Engineer: The starting design is a nanobody against the IS66 family insertion sequence element accessory protein TnpB, from Sorangiineae bacterium MSr11954.

Target: MFSANVRIFVSVERVDLRISFDRLAGIVRERFGDDPRGGSLFVFLNKATDRCKVLFYDRTGYALLYKRLDQGVFVAPPRTEGASRMEMSPEAFSRFLEGLAVEGKKKNSSVH

Starting nanobody: QVQLVESGGGLVRTGGSLRLSCAASGSTYRDFVWKWYRQAPGLQREWIATIVSRRPPYYASSVEGRFTGSRENEETVYLYLNNLEPEDTAVYYCEVVDRETDESYWGQGTQVTVSS

Backbone model:
């Protein structure tokens, strides 16, 4: 999987997942104010939230992990007012990728 | 062309219950993701529940344990609102998203008012 020290951010706004690497990197720069080449993972969801793209830069180029859930949806962490993206721990990201609730400021009982 | 109608809102006392419904028309055979939101005056719209086939519904922590979503059939979902508090006063909206096209459709909203 990814390093335990990696930072992972999920976009608050949903995106049209037909957009390219360059457009997603543009969102990271322009809307998040982050460096898309800096080694972090950037997660984007479609409107149905049953598909996600994870953008990252691996020293030689941009890469995408594109996942569709057969059942269920991805659940982003609770939104902070005014935020353009939310941070997840690597453990929370693992749960997120399986369509499980992501722990925010308090436990989400949907995991139980 | 999908059209959504929410209904079931109204005025209720603290501790009371309501059943909201969201009915889709114009769809014939679609796999939808159903989402419930609410918006109180002066606040941003808040996601509260997602209802999908073959999985238990998902809930925001602010409503978990009090609100229950269910799917009646392919065209209708319900949201049961229990143990209502004045802070639950808002316009409640249904969104449906077609999983194949990722097109979303919205209802007009239904007002829920919770009095002391």
């Amino acid at each position: 999987m990814f390093s335990a020290n990696v930072r992972i951010f999920v976009s608050v706004e949903r995106v049209d997942l037909r957009i390219s690497f360059d457009r997603l990197a543009g969102i990271v720069r322009e809307r998040f104010g982050d460096d898309p080449r800096g080694g972090s993972l950037f997660v984007f969801l479609n409107k149905a939230t049953d598909r996600c793209k994870v953008l990252f830069y691996d020293r030689t180029g941009y890469a995408l992990l594109y996942k569709r859930l057969d059942q269920g949806v991805f659940v982003a962490p609770p939104r902070t007012e005014g935020a353009s993206r939310m941070e997840m721990s690597p453990e929370a990201f693992s749960r997120f990728l399986e369509g499980l609730a992501v722990e925010g400021k308090k436990k989400n009982s949907s995991v139980h | 062309q999908v059209q959504l109608v929410e209904s079931g809102g109204g005025l209720v006392r603290t501790g009371g219950s309501l059943r909201l419904s969201c009915a889709a028309s114009g769809s014939t055979y679609r796999d939808f993701v159903w989402k419930w939101y609410r918006q109180a005056p002066g606040l941003q719209r808040e996601w509260i529940a997602t209802i999908v086939s073959r999985r238990p519904p998902y809930y925001a922590s602010s409503v978990e344990g009090r609100f229950t979503g269910s799917r009646e059939n392919e065209e209708t979902v319900y949201l049961y609102l229990n143990n209502l508090e004045p802070e639950d006063t808002a316009v409640y909206y249904c969104e449906v998203v077609d999983r194949e096209t990722d097109e979303s459709y919205w209802g007009q909203g239904t007002q829920v008012t919770v009095s002391s």

How does it sit?

Analyst: Every structure and effect here comes from a prediction model, with no binding measurements behind it. Numbering runs sequentially along each chain, without an antibody scheme. The binder's CDR2 lies along target Q71, V73 and V75. Its CDR3 covers target N46, K47, A48 and D50, and forms a salt bridge from E95 to target R14. In CDR1, V33 meets target A48 and V73, while K35 hydrogen bonds to target K47 and T49. Framework Q44 hydrogen bonds to target R79.

Engineer: Binder R54 rests against target Q71. Binder R99 forms a salt bridge with target D50 and hydrogen bonds to R51 and L69. Does R54S with R99K hurt binding?

Analyst: No, it is predicted to help, and this variant becomes the incumbent. The pose shifts. S54 keeps Q71 and adds a hydrogen bond to the target's G72 backbone, while binder R55 leaves Q71. K99 only grazes target A48, D50 and R51. Smaller side chains may let the loops settle better, though neither substitution can take the credit alone.

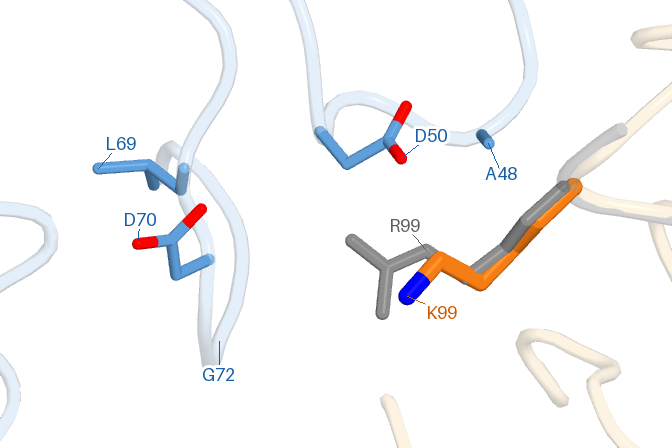
R99K near target A48, D50 and L69, with the old side chain gray, the new one orange and target residues blue. Here and below, any dashes link polar atoms that lie close in one sampled model; the text goes by what most predictions agree on, which may be fewer bonds.

Engineer: Binder Y58 lies against target G72, V73 and V75 and hydrogen bonds to the backbones of V73 and G99. Binder Y59 has no steady contact, and V97 sits against target K47 and A48. Predict the consequence of Y58W, Y59D and V97M for engagement.

Analyst: Probably much weaker engagement. The model cannot place this variant with confidence, so there are no new contacts to read. Larger side chains at 58 and 97 may disturb an existing fit.

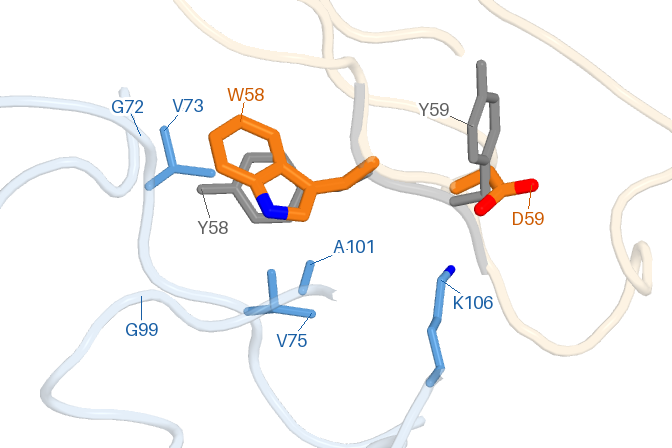
Y58W and Y59D, laid onto the incumbent's pose, near target G72, V73, V75 and G99.

Engineer: Binder T50 brushes target V73, and R55 now leans on target G72. Would T50N with R55H be preferred over the incumbent?

Analyst: No, the incumbent is expected to bind far better. N50 meets V73 and H55 still meets G72, so the contacts hardly explain it. A polar amide may be a poor partner for valine.

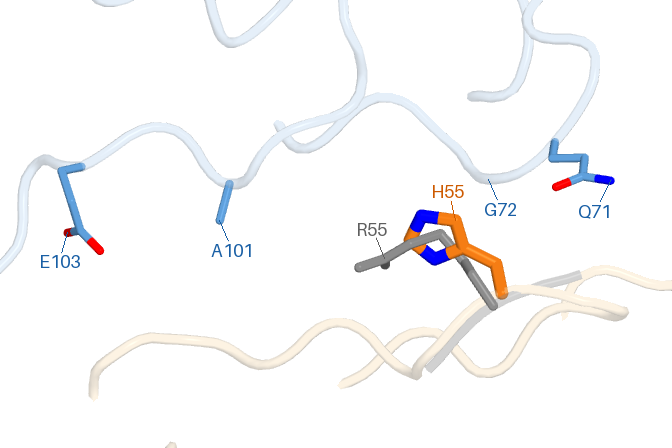
R55H near target Q71 and G72.

Engineer: Return to binder Y58, on the target's G72 to V75 stretch, and its uninvolved neighbour Y59. Tell me if Y58I with Y59R compromises binding.

Analyst: Yes, predicted binding is compromised. I58 retains only target V75, and R59 just reaches target E103. Isoleucine has neither tyrosine's broad ring nor its hydroxyl, which plausibly explains the lost contacts and hydrogen bonds.

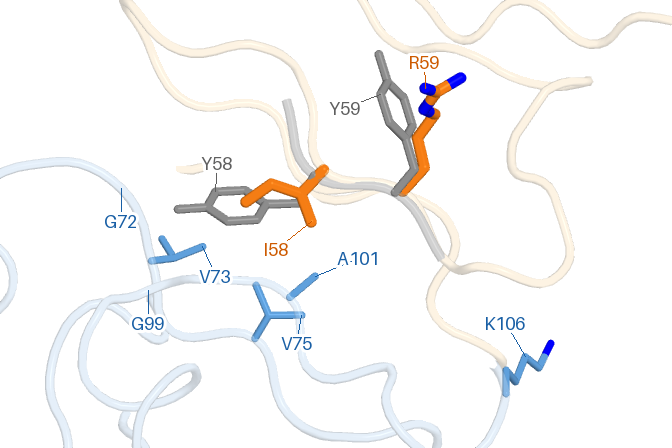
Y58I and Y59R near target G72, V73, V75 and G99.

Engineer: Binder K35 hydrogen bonds to target T49 and the K47 backbone, close to the like charge of R14. Binder V52 skims target G72 and V73, which Y58 also contacts. How would you characterise the impact of K35L, V52D and Y58F on the bound state?

Analyst: The modelled bound state is greatly destabilised, with no reliable placement. Leucine relieves the charge conflict, but positions 35 and 58 both lose hydrogen-bonding groups, and an acid arrives beside a hydrophobic residue. Any of these could be responsible.

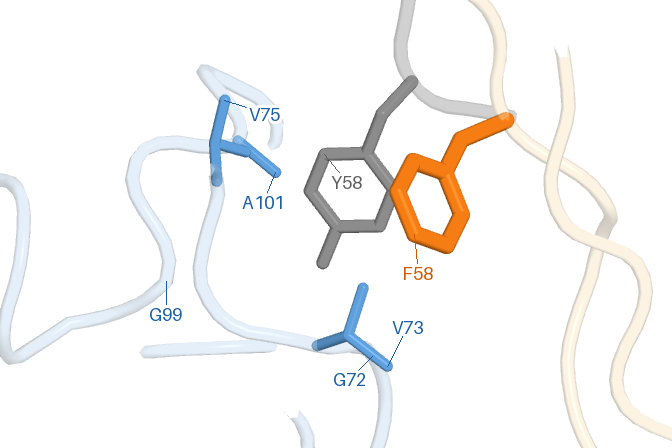
Y58F near target G72, V73, V75 and G99.

Engineer: Neither P56 nor Y59 in the binder touches the target steadily. Does P56V with Y59P hurt binding?

Analyst: Yes, the prediction is that it hurts badly. V56 grazes target V102, and P59 makes no lasting contact. The pose moves: binder R55 loses target G72, and Y58 loses V75 and its hydrogen bond to V73. Proline restricts the backbone, so removing one and adding another probably reshapes CDR2.

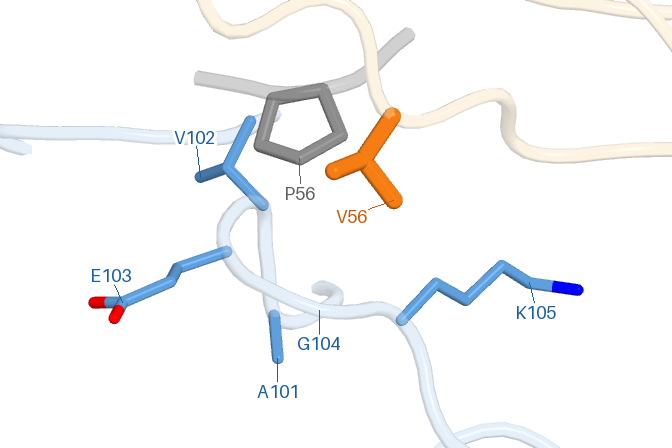
P56V near target A101, V102 and E103.

Engineer: Binder D31 has no regular partner, while S54 meets target Q71 and bonds to the G72 backbone. Predict the consequence of D31S and S54R.

Analyst: Probably no change in engagement, so the incumbent stays. S31 also lacks a partner, and R54 keeps Q71 without the G72 bond. That bond therefore looks dispensable, and the earlier gain may owe more to R99K, although D31S clouds the comparison.

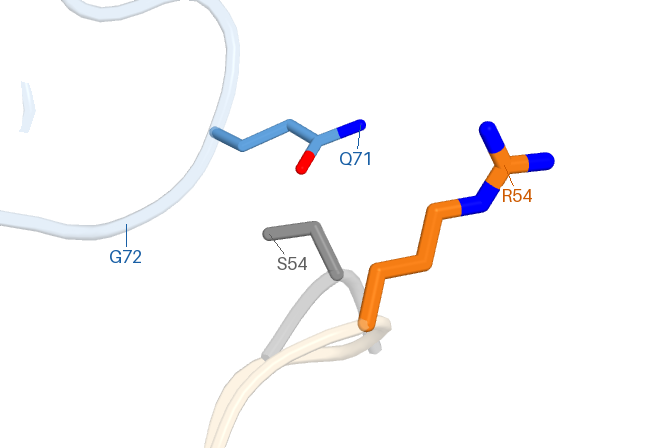
S54R near target Q71 and G72.

Engineer: Binder V52 lightly touches target G72 and V73, and R55 rests on G72. Would the V52Y and R55K variant be preferred?

Analyst: No, the incumbent is predicted to bind far better, and the variant finds no convincing pose. Tyrosine may be too bulky here. Lysine keeps the charge at 55 but lacks arginine's flat guanidinium group, which could also matter.

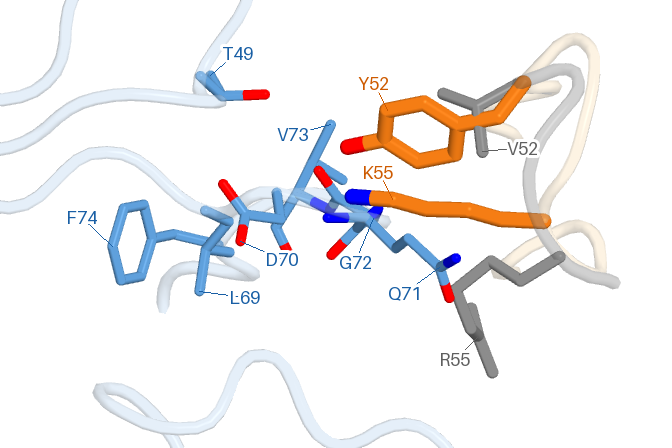
R55K and V52Y, laid onto the incumbent's pose, near target Q71, G72 and V73.

Engineer: Binder Y58 bonds to the backbones of target V73 and G99, and V97 nestles against target K47 and A48. Tell me if Y58H with V97W compromises binding.

Analyst: Yes, severely, according to the prediction, which yields no trustworthy complex. Histidine may be too short to reproduce tyrosine's bonds, and tryptophan may overfill the space valine occupies.

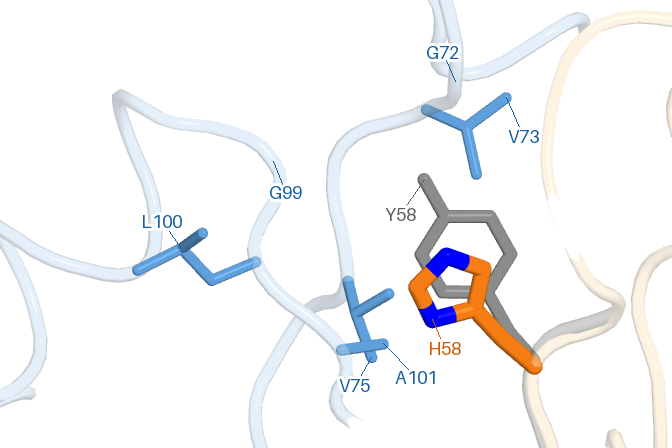
Y58H, laid onto the incumbent's pose, near target G72, V73, V75 and G99.

Engineer: Binder D102 hydrogen bonds to target N46 and the backbones of K47 and A48, close to the like charge of D50. Binder S54 and Y58 hold the target's Q71 to V75 stretch. How do S54F, Y58D and D102N affect the bound state?

Analyst: It is computed to be strongly destabilised, with the binder's position unresolved. Aspartate at 58 puts a charge against valines, and asparagine at 102 trades an acceptor oxygen for a donor. With S54F also present, the blame cannot be divided.

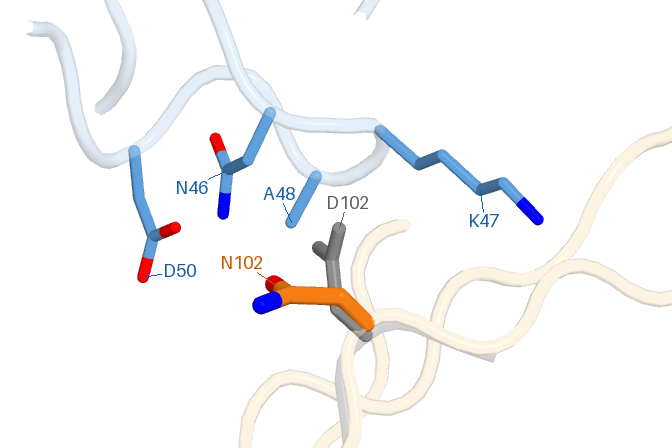
D102N, laid onto the incumbent's pose, near target N46, K47, A48 and D50.

Engineer: Binder T50 is in slight contact with target V73, as S104 is with target K47. Binder D98 has no steady partner. Do T50I, D98P and S104I hurt binding?

Analyst: No, they are expected to help, and this variant is the new incumbent. I50 sits against V73 and I104 against K47, while P98 stays out of steady contact. Binder Y37 gains a hydrogen bond and E95 a salt bridge to target R14, though K35 loses its bond to K47. The isoleucines plausibly cover nonpolar surface, including lysine's long hydrocarbon stem, and proline may stiffen CDR3. Their separate contributions are unknown.

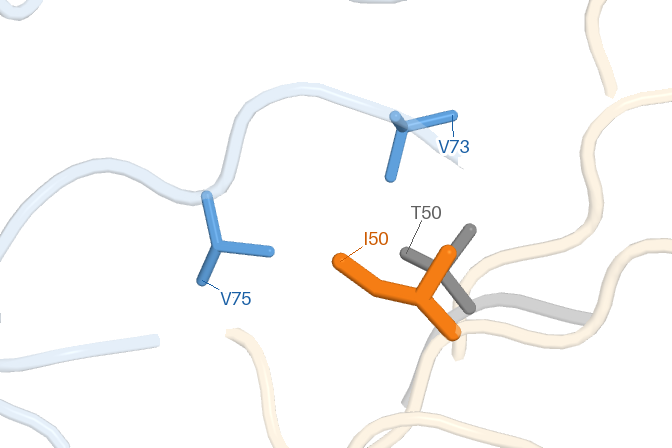
T50I near target V73 and V75.

Engineer: Binder V52 still only skims target G72 and V73, and Y58 keeps its packing and backbone bonds. Predict the consequence of V52I with Y58F.

Analyst: Probably weaker engagement. I52 makes fuller contact with G72 and V73, but F58 touches only target V75 and A101, without hydrogen bonds. Binder I50 also trades V73 for V75. The missing hydroxyl is a likely cause, though the larger residue at 52 may contribute.

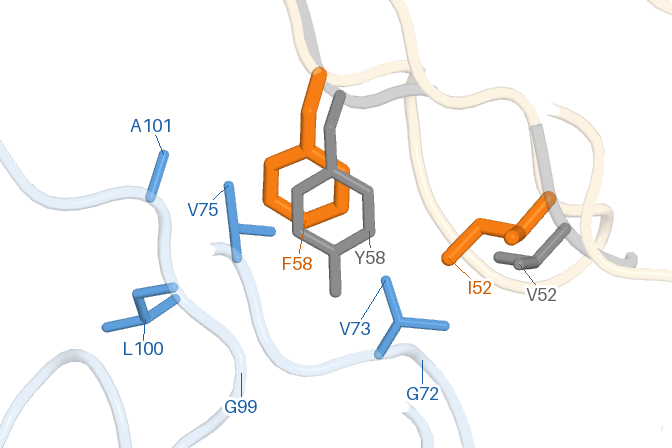
Y58F and V52I near target G72, V73, V75 and A101.

Engineer: Binder D102 bonds to target N46, K47 and A48, I104 lies along K47, and Y59 has no steady contact. Would Y59F, D102R and I104L be preferred over the incumbent?

Analyst: No, the incumbent is expected to bind much better, and the variant gets no dependable pose. Arginine is long and positive, so it probably cannot replace a short hydrogen-bond acceptor at this loop. The milder substitutions cannot be judged separately.

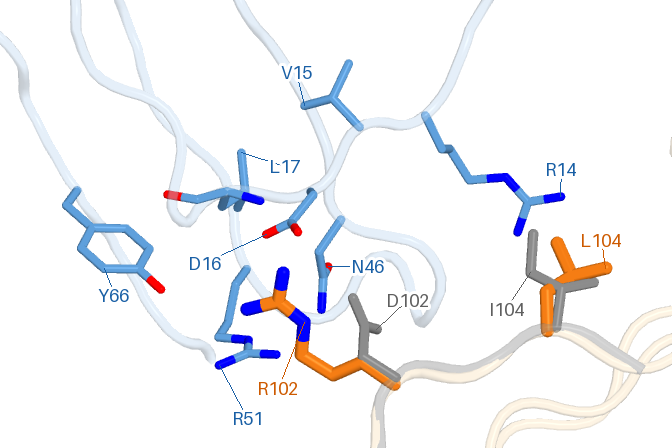
D102R and I104L, laid onto the incumbent's pose, near target R14, D16, N46 and R51.

Engineer: Binder S54 contacts target Q71 and G72, K99 now rests against D50, and I104 against K47. Tell me if S54R, K99Y and I104D compromise binding.

Analyst: Yes, predicted binding suffers heavily, and no clear arrangement emerges. S54R is tolerated in the D31S variant, so suspicion falls on the others. Tyrosine removes a positive charge beside D50, and aspartate gives up the nonpolar contact with K47.

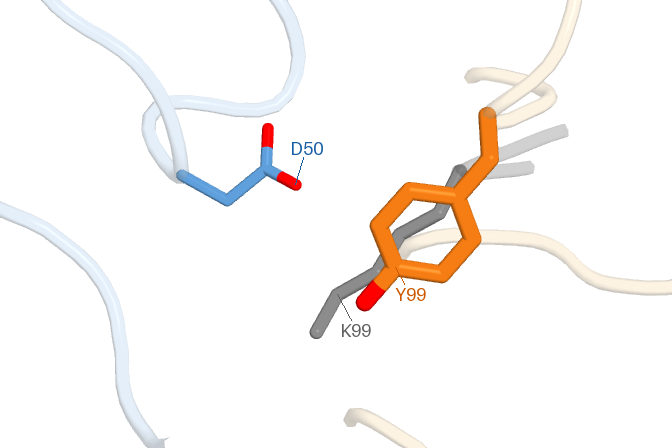
K99Y near target D50.

Engineer: Binder S54 bonds to target G72, Y58 to V73 and G99, and D102 to the N46 to A48 loop. How would you characterise the impact of S54H, Y58L and D102L?

Analyst: The bound state is predicted to be sharply destabilised, and the model settles on no credible pose. Leucine side chains cannot hydrogen bond, so two separate anchors probably weaken together. The effect of H54 is unclear.

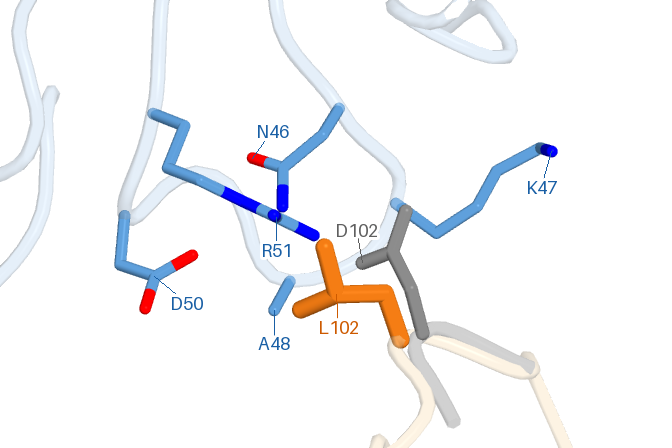
D102L, laid onto the incumbent's pose, near target N46, K47, A48 and D50.

Engineer: Binder S54 touches target Q71 and bonds to G72, while V97 contacts K47 and A48. Does S54A with V97A hurt binding?

Analyst: Yes, it hurts predicted binding. A54 keeps only Q71, and A97 only A48. The pose shifts, bringing binder V33 onto A48. Binder D102 loses target N46 and its bond to K47, and ends up against the like-charged target D16. Since the G72 bond seems dispensable, lost valine bulk is the likelier cause.

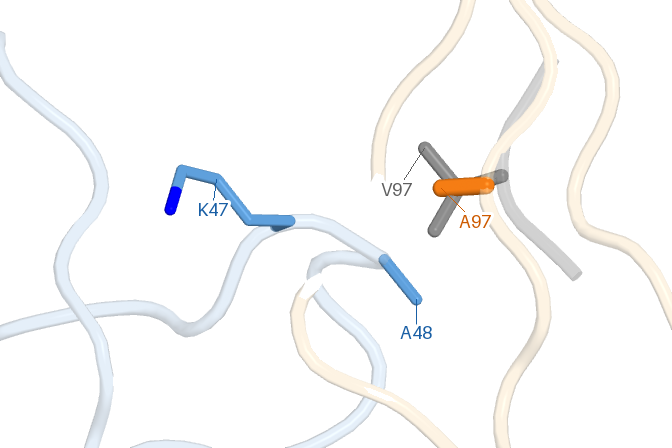
V97A near target K47 and A48.

Engineer: Which design comes out best overall?

Analyst: The incumbent, carrying R54S, R99K, T50I, D98P and S104I. It is predicted to bind far better than the start, with moderate confidence in the interface.

Its sequence: QVQLVESGGGLVRTGGSLRLSCAASGSTYRDFVWKWYRQAPGLQREWIAIIVSSRPPYYASSVEGRFTGSRENEETVYLYLNNLEPEDTAVYYCEVVPKETDEIYWGQGTQVTVSS

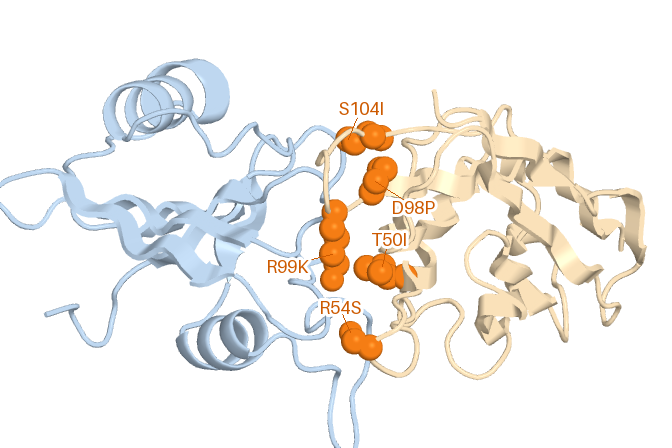
The whole final complex, with the target pale blue, the binder pale orange and side chains that differ from the start as orange spheres.

Engineer: What does this target want from a binder?

Analyst: The predictions favor a mix of nonpolar packing and backbone hydrogen bonding in two regions, though every variant combines substitutions, so single-position lessons are inferences. Along target Q71 to V75, they favor binder Y58, with both ring and hydroxyl, supported by hydrophobic I50, modest V52 and R55. Position 54 accepts serine or arginine.

At target N46 to D50, they favor the short acceptor D102, valine-sized bulk at 97, nonpolar I104 along K47, positive K99 beside D50, and K35 bonding to T49. Binder E95 and Y37 engage target R14, and Q44 engages R79, though these positions are never varied.

The predictions disfavor replacing Y58 or D102, resizing V97, putting polar or bulky groups at 50 or 52, and rearranging prolines in CDR2, even where those residues make no steady contact.